Designing a minibinder against a Rhodocytophaga DUF4864 protein

A leucine sits in a loop near the end of this target, a DUF4864 domain-containing protein from Rhodocytophaga, offering a greasy side chain just beyond a run of strands. The starting design, a 65-residue minibinder, laid two helices across that surface. All structures and outcomes here were computed, and none came from a binding experiment.

Target sequence: MLIHLSIDQPMPSPDILPQQVVAIQLKALQDNDETNTGISITFNFAAPDNKAYTGPLDKFIQLVKNPVYAPLLNFKKCEVNKIHIEGDEAQQIVIITDQTGKKSAFLFSLSKQQNGPYQNCWMTDSVIRLAYEDKLVKA

Starting binder: SLEEELEEALRAFARFMRDNPEEVRPYQFFGSPASPGMPKYRRLYNQLKSVVERVIEKIEREEAQ

The predicted pose of the binder on its target:
């Protein structure tokens, strides 16, 4: 019989579309708990260069819990635009509403891997926070 | 339309990142895009941010109804 590997965590697969990669990560982050399984799932989809800068997992957990990115955790709802795909690159804007009703926006950038163990899988290259302006100053 | 403005701003920013991978790579990993040494990156980022802020304002107006 086939041996089941860890089936409780999603992993990159060529069958997963780039917008589905984003959706998997958003659901995992929304449902994150004190075991940080949601952040661990998110890290599974981080492309090799992303992992090299943001890893290992313990460091990545601290980065996500930083106040800049923490709105991605346990959010109330999210809204996304239609994913933009150009060749082997994709981008999607994600608007988060946190539990207090405050909104923030993030740009997910992804690429289809060209080699290695995740060849042909869409993976996350970066998440950049957008949509923030503190105030206007008139001269 | 606002949707068209978002698509245009996103496309311009995405193409800049694609065409300049060596110059923008340090700013793609959960980091701040605040480097003053990259004026075109900052301009395109700020244009995208501005459109996204207008999208958020529209959503908030609709929720207040």
């Amino acid at each position: 019989m086939l041996i089941h590997l860890s089936i409780d965590q999603p992993m990159p697969s060529p069958d997963i579309l780039p917008q589905q990669v984003v959706a998997i990560q958003l659901k995992a982050l929304q449902d994150n708990d004190e075991t940080n399984t949601g952040i661990s799932i998110t890290f599974n989809f981080a492309a090799p260069d992303n992992k090299a800068y943001t890893g290992p997992l313990d460091k990545f957990i601290q980065l996500v819990k930083n106040p800049v990115y923490a709105p991605l955790l346990n959010f109330k709802k999210c809204e996304v635009n239609k994913i933009h795909i150009e060749g082997d690159e994709a981008q999607q804007i994600v608007i988060i509403t946190d539990q207090t009703g405050k909104k923030s926006a993030f740009l997910f950038s992804l690429s289809k891997q060209q080699n290695g163990p995740y060849q042909n899988c869409w993976m996350t290259d970066s998440v950049i926070r957008l949509a923030y302006e503190d105030k206007l100053v008139k001269a | 339309s606002l949707e068209e403005e978002l698509e245009e701003a996103l496309r311009a920013f995405a193409r800049f990142m694609r065409d300049n991978p060596e110059e923008v790579r340090p700013y793609q990993f959960f980091g701040s895009p605040a480097s003053p040494g990259m004026p075109k990156y900052r301009r395109l980022y700020n244009q995208l941010k501005s459109v996204v802020e207008r999208v958020i304002e529209k959503i908030e107006r609709e929720e207040a109804q």

That leucine, L130, adjoined a hydrophobic patch formed by the target's I93, I95, L107 and I128. The binder's first helix covered one side of the patch and its second helix the other, while the connecting loop reached toward the target's helices. Each mutant was compared with the parent sequence, meaning the best design up to that point. Mutations always refer to the binder.

1. With L10F, F13L and E60M, predicted affinity fell sharply. In the first helix, L10 had rested on the target's Q91, I93 and L107. The larger phenylalanine kept those partners and added H84 and Q92, but the leucine at binder position 13 only grazed L107, which F13 had packed against. M60, in the second helix, stayed on the target's K103 without a charge to complement it. Swapping the large and small side chains may have spoiled the fit over L107, though the three effects could not be separated.

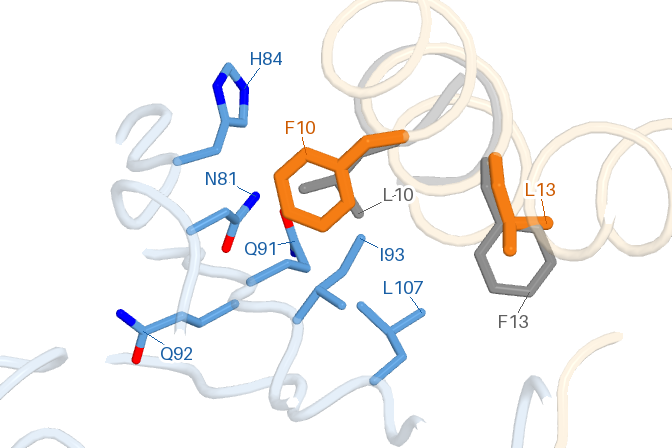
L10F and F13L near the target's H84, Q91, I93 and L107, with old side chains in gray, new ones in orange and target residues in blue. Here and below, any dashes link polar atoms that lie close in one sampled model; the text follows the consensus of the predictions, so the two can differ.

2. L10H, F13L and E60K together lowered predicted affinity. The binder's H10 held on to the target's Q91 and I93 but lost L107, and L13 again hardly reached it. K60 formed a salt bridge with the target's E133 while remaining beside K103. The new ion pair did not rescue the design, perhaps because the first helix now left a hydrophobic residue poorly covered.

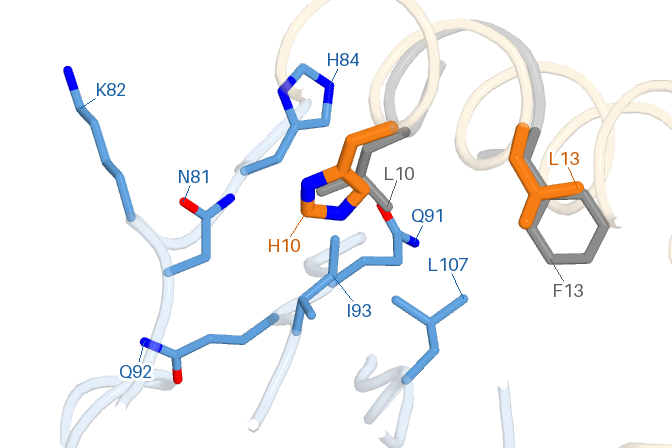
L10H and F13L, shown with the target's H84, Q91, I93 and L107.

3. The pair L48R and I56L brought a large fall in predicted affinity. In the second helix, L48 had packed against the target's L130, whereas arginine found no stable partner. Binder position 56 moved from the target's I95 and K103 to I93 and Y132. The whole binder shifted, and its Y45 lost both L130 and a hydrogen bond to the backbone of R129. A charge facing hydrophobic surface was a plausible cause, although I56L may have contributed.

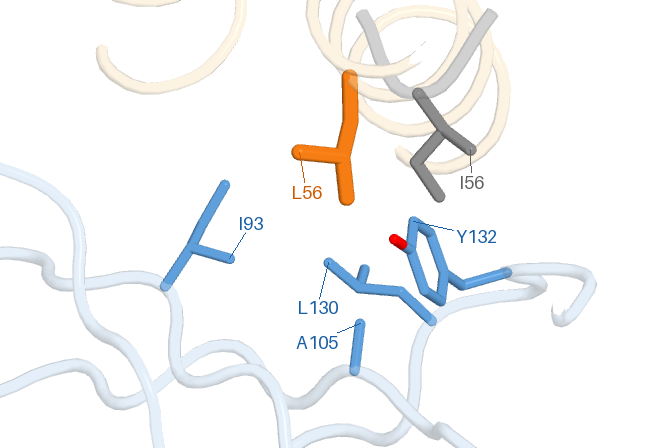
I56L with the target's I93, A105, L130 and Y132, the old binder laid onto the new pose.

4. Predicted affinity fell steeply for L10H with L48F. This time the binder's H10 kept all of leucine's partners, and F48 reached beyond the target's L130 to I93 and L107. Elsewhere, the binder's V52 moved from I93 to L130, A14 left Q91, and R15 lost its salt bridge to E86. The ring may have crowded its neighbors, and histidine was probably a poor match for the greasy surface beneath it. Touching more of the target did not ensure a better fit.

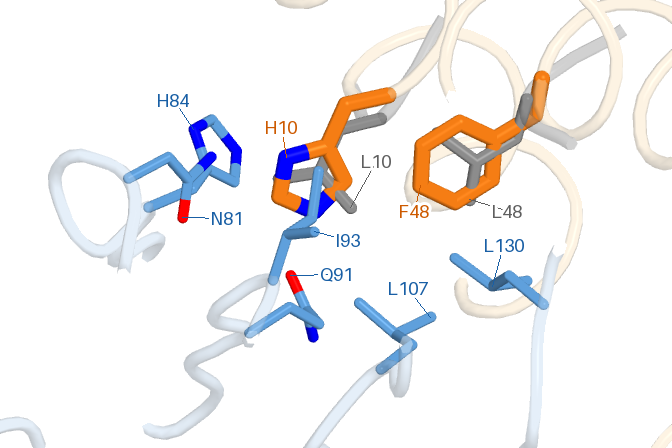
L10H and L48F among the target's Q91, I93, L107 and L130.

5. A mutant carrying R15H, E53M and I59S fell in predicted affinity. In the first helix, H15 replaced a salt bridge to the target's E86 with a hydrogen bond. In the second, M53 lay on the target's A131 as glutamate had, and S59 traded packing against E79 for a hydrogen bond to it and a contact with K103. All three positions remained engaged, so the contacts offered no clear explanation.

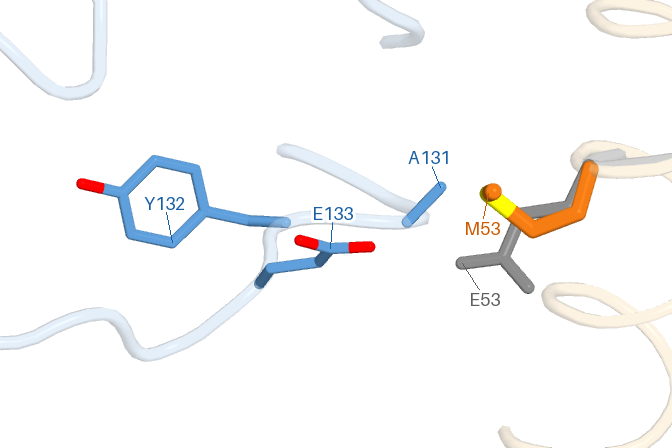
E53M beside the target's A131, Y132 and E133.

6. R15K, V52F and E63H made predicted affinity fall drastically. The binder could no longer be placed reliably, leaving only the old contacts to reason from. Its V52 had sat on the target's I93, where a phenylalanine may have been too bulky. E63, near the end of the second helix, had formed salt bridges with the target's K77 and K103, which a mostly neutral histidine would struggle to replace. R15K preserved the charge facing E86 and was chemically the mildest change.

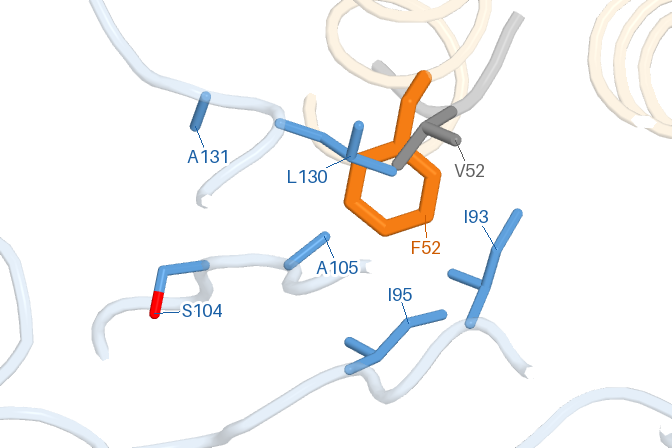
V52F with the target's I93, I95, A105 and L130.

7. F29V and I59V left predicted affinity essentially unchanged, and the parent sequence was kept. In the binder's loop, F29 had touched the target's N50, while valine made no lasting contact. The shorter V59 lay against the target's K103 instead of E79. The salt bridge from the binder's R15 to E86 also disappeared. Apparently neither that bridge nor the ring at position 29 was essential.

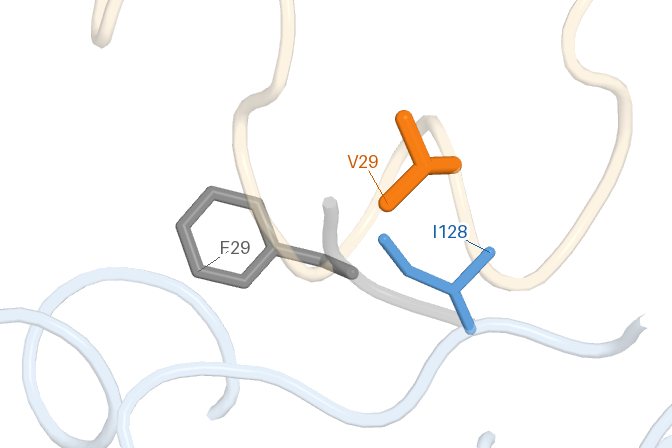
F29V and the target's I128, with the old binder laid onto the new pose.

8. Combining F29Y, F30N and L48Y sent predicted affinity far down, and no reliable binding arrangement emerged. In the parent sequence, the loop's F30 had nestled against the target's F60, Y69 and V127, a surface ill suited to a small polar asparagine. Y48 placed a bulky ring and a hydroxyl where leucine had met the target's L130. Either could have been responsible, and the effect of F29Y could not be read from this mutant.

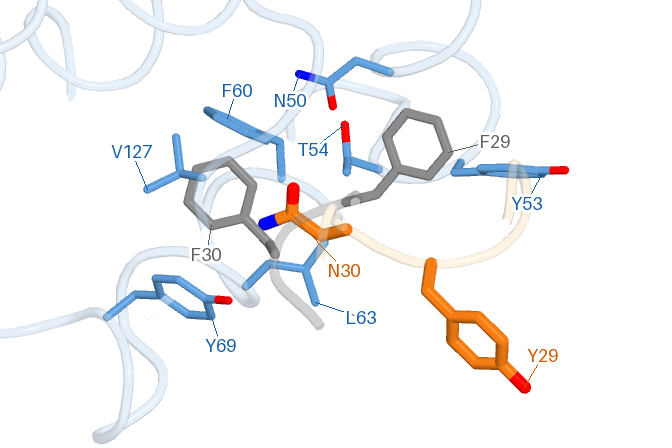
F29Y and F30N near the target's N50, F60, Y69 and V127, with the mutant laid onto the earlier design's pose.

9. Predicted affinity held about level with A14V and F29Y, so neither was carried forward. In the first helix, V14 touched the target's Q91 just as alanine had. The binder's Y29 extended past N50 to the target's T54, F60, T124, S126 and V127, while R15 again let go of E86. The broader loop contact gave no net benefit, but it suggested that tyrosine alone had not caused the previous collapse.

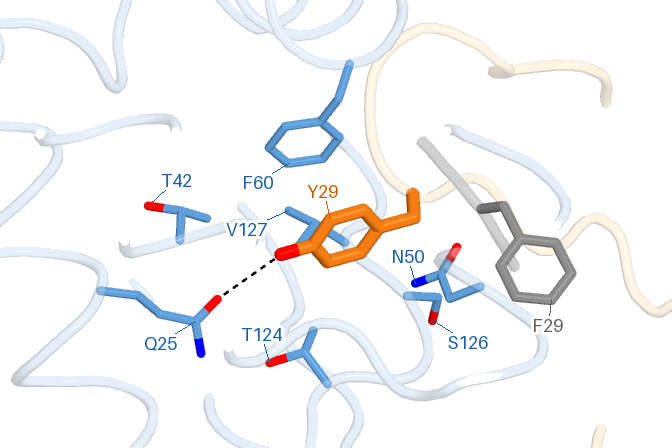
F29Y with the target's N50, F60, T124, S126 and V127.

10. For R11Y, R25Q and E53K, predicted affinity fell. All three lay at the margins of the interface. In the first helix, Y11 packed on the target's H84, which arginine had merely brushed, and Q25 lost a faint contact with the target's Y53. In the second, K53 left the target's A131 and only skimmed E133. These small changes did not readily explain the decline, although the altered charges may have mattered.

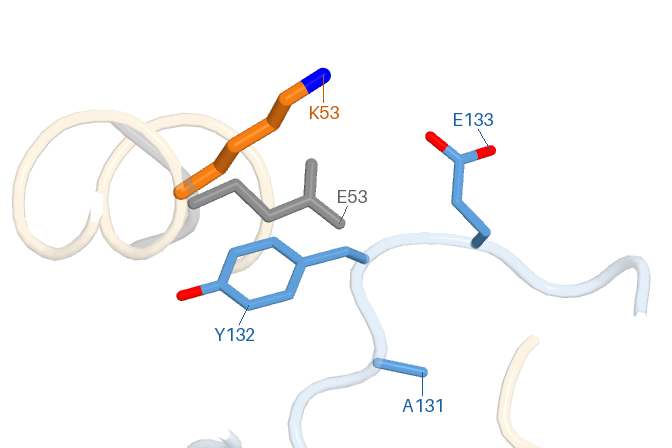
E53K alongside the target's A131, Y132 and E133.

11. F13Y, A14D and V55F also produced a fall in predicted affinity. The binder's Y13 kept the target's L107 and added I128, and F55 settled on I95, which valine had scarcely reached. D14 made hydrogen bonds to the target's Q91 and S109 but brought its negative charge close to E89. The binder's R18 gained a salt bridge to D125, while V52 lost I93. Repulsion, or the cost of stripping water from aspartate, may have outweighed the gains.

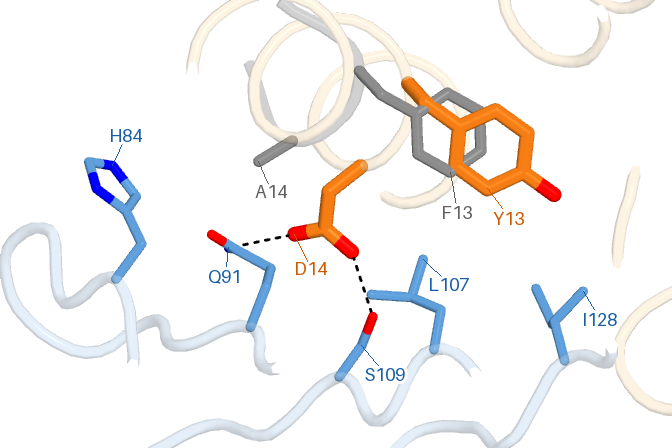
A14D and F13Y with the target's Q91, L107, S109 and I128.

12. F29S with I59K made little difference to predicted affinity, and the parent sequence stayed. The binder's S29 gave up the target's N50 and formed a backbone hydrogen bond with Y69. K59 made a salt bridge to the target's E79 and packed on I95, while the bridge between R15 and E86 was lost once more. Exposed ion pairs compete with water, which may be why exchanging them mattered so little.

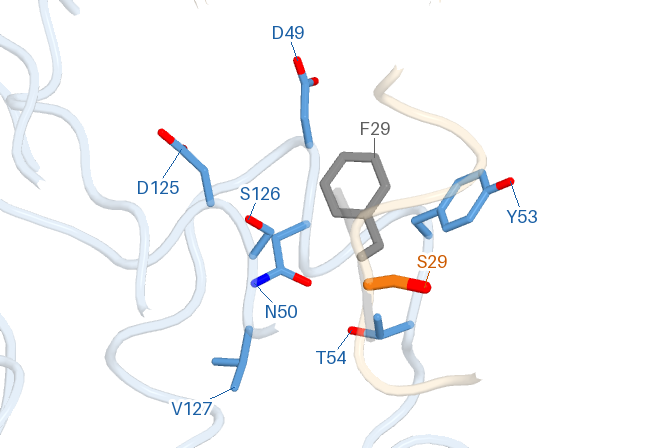
F29S near the target's N50, Y53, T54 and V127.

13. Predicted affinity barely moved with F30L and I56V, and both were set aside. The binder's L30 made no persistent contact, giving up the target's F60, Y69 and V127. V56 retained I95 and K103, and the binder's V52 gained L130. The loop's ring therefore seemed less vital than its snug position had implied. Valine, branched close to the backbone like isoleucine, appeared to be an adequate substitute at position 56.

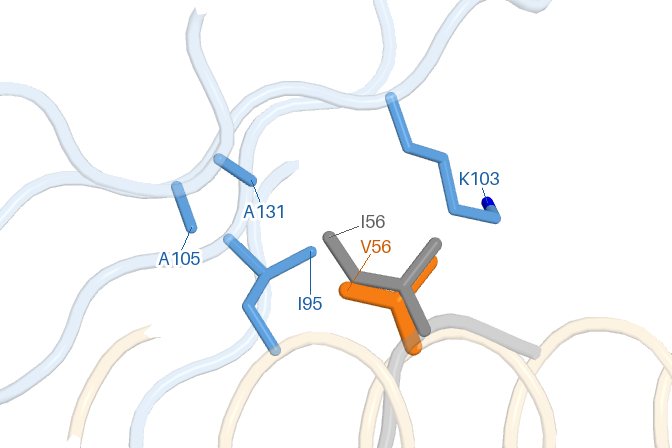
I56V with the target's I95, K103, A105 and A131.

14. With F29Y and K49A, predicted affinity rose, and this mutant became the parent sequence. The binder's Y29 lay against the target's N50, Y53 and T54. In the second helix, A49 kept lysine's contact with the target's A131 and added Y132. The binder's S50 also reached Y132, and Y45 gained a hydrogen bond to the backbone of A131. Trimming the lysine may have let the target's loop sit closer. That F29Y had been neutral alongside A14V pointed toward K49A, but neither was tested alone.

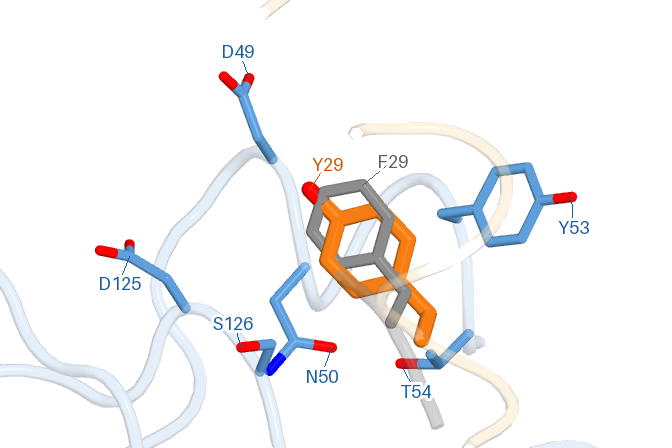
F29Y beside the target's D49, N50, Y53 and T54.

15. Adding P21W, R25K and S32N raised predicted affinity again, and all three were carried forward. In the first helix, P21 had made no stable contact, whereas tryptophan packed against the target's D125. K25 only brushed the target's D49, with which arginine had formed a salt bridge in the parent sequence. Loop position 32 stayed clear of the target before and after. The binder's Q28 gained I128, and L10 lost L107. The large ring's added coverage, or the removal of a helix proline, could explain the rise, though no single mutation was isolated.

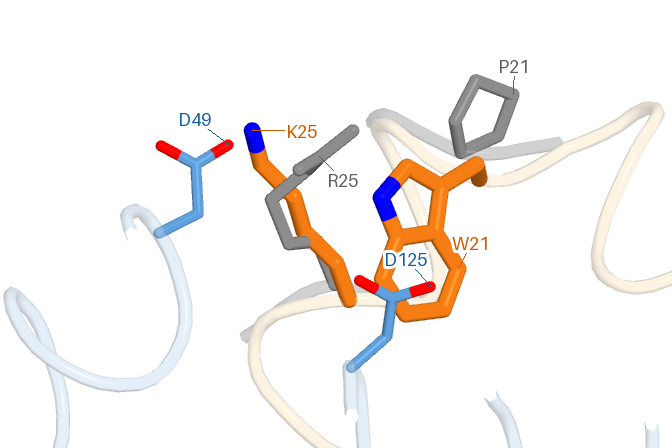
R25K and P21W with the target's D49 and D125.

16. L48R and A49R caused a severe fall in predicted affinity, with no dependable model of the complex. In the parent sequence, the binder's L48 had packed on the target's L130, and A49 on L130, A131 and Y132. Two long, charged side chains probably could not be accommodated in that close, largely nonpolar contact.

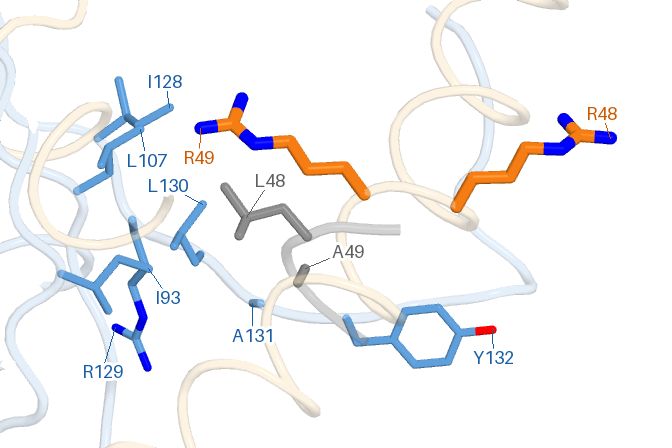
L48R and A49R with the target's L130, A131 and Y132, the mutant laid onto the earlier design's pose.

The best design was mutant 15, carrying P21W, R25K, F29Y, S32N and K49A. Its predicted affinity exceeded that of the starting binder, and its interface was modelled with confidence.

Final binder: SLEEELEEALRAFARFMRDNWEEVKPYQYFGNPASPGMPKYRRLYNQLASVVERVIEKIEREEAQ

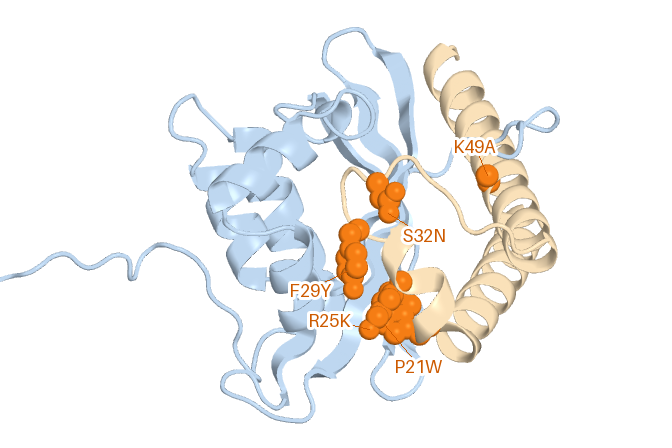
The whole final complex, with the target in pale blue, the binder in pale orange and side chains that differ from the start as orange spheres.

The predictions favored well-fitted hydrophobic side chains over the target's I93, I95, L107, I128 and L130. On the binder, that meant L10 and F13 in the first helix, and L48, V52 and isoleucine or valine at 56 in the second. Every mutant that replaced L48 with a charge or a ring fell heavily, though always with other mutations present. Along the target's loop from R129 to Y132, the best design used Y45 for backbone hydrogen bonds and a small alanine at 49. It also placed W21 on the target's D125 and kept E63 paired with K77 and K103.

Binder positions 29 and 59 accepted varied side chains, F30 could give way to leucine, and the salt bridge from R15 to the target's E86 was dispensable. The predictions argued against extra bulk or polarity at binder positions 10, 48 and 52 and, more tentatively, against an acid near the target's E89. Above all, they favored a close fit around the target's L130.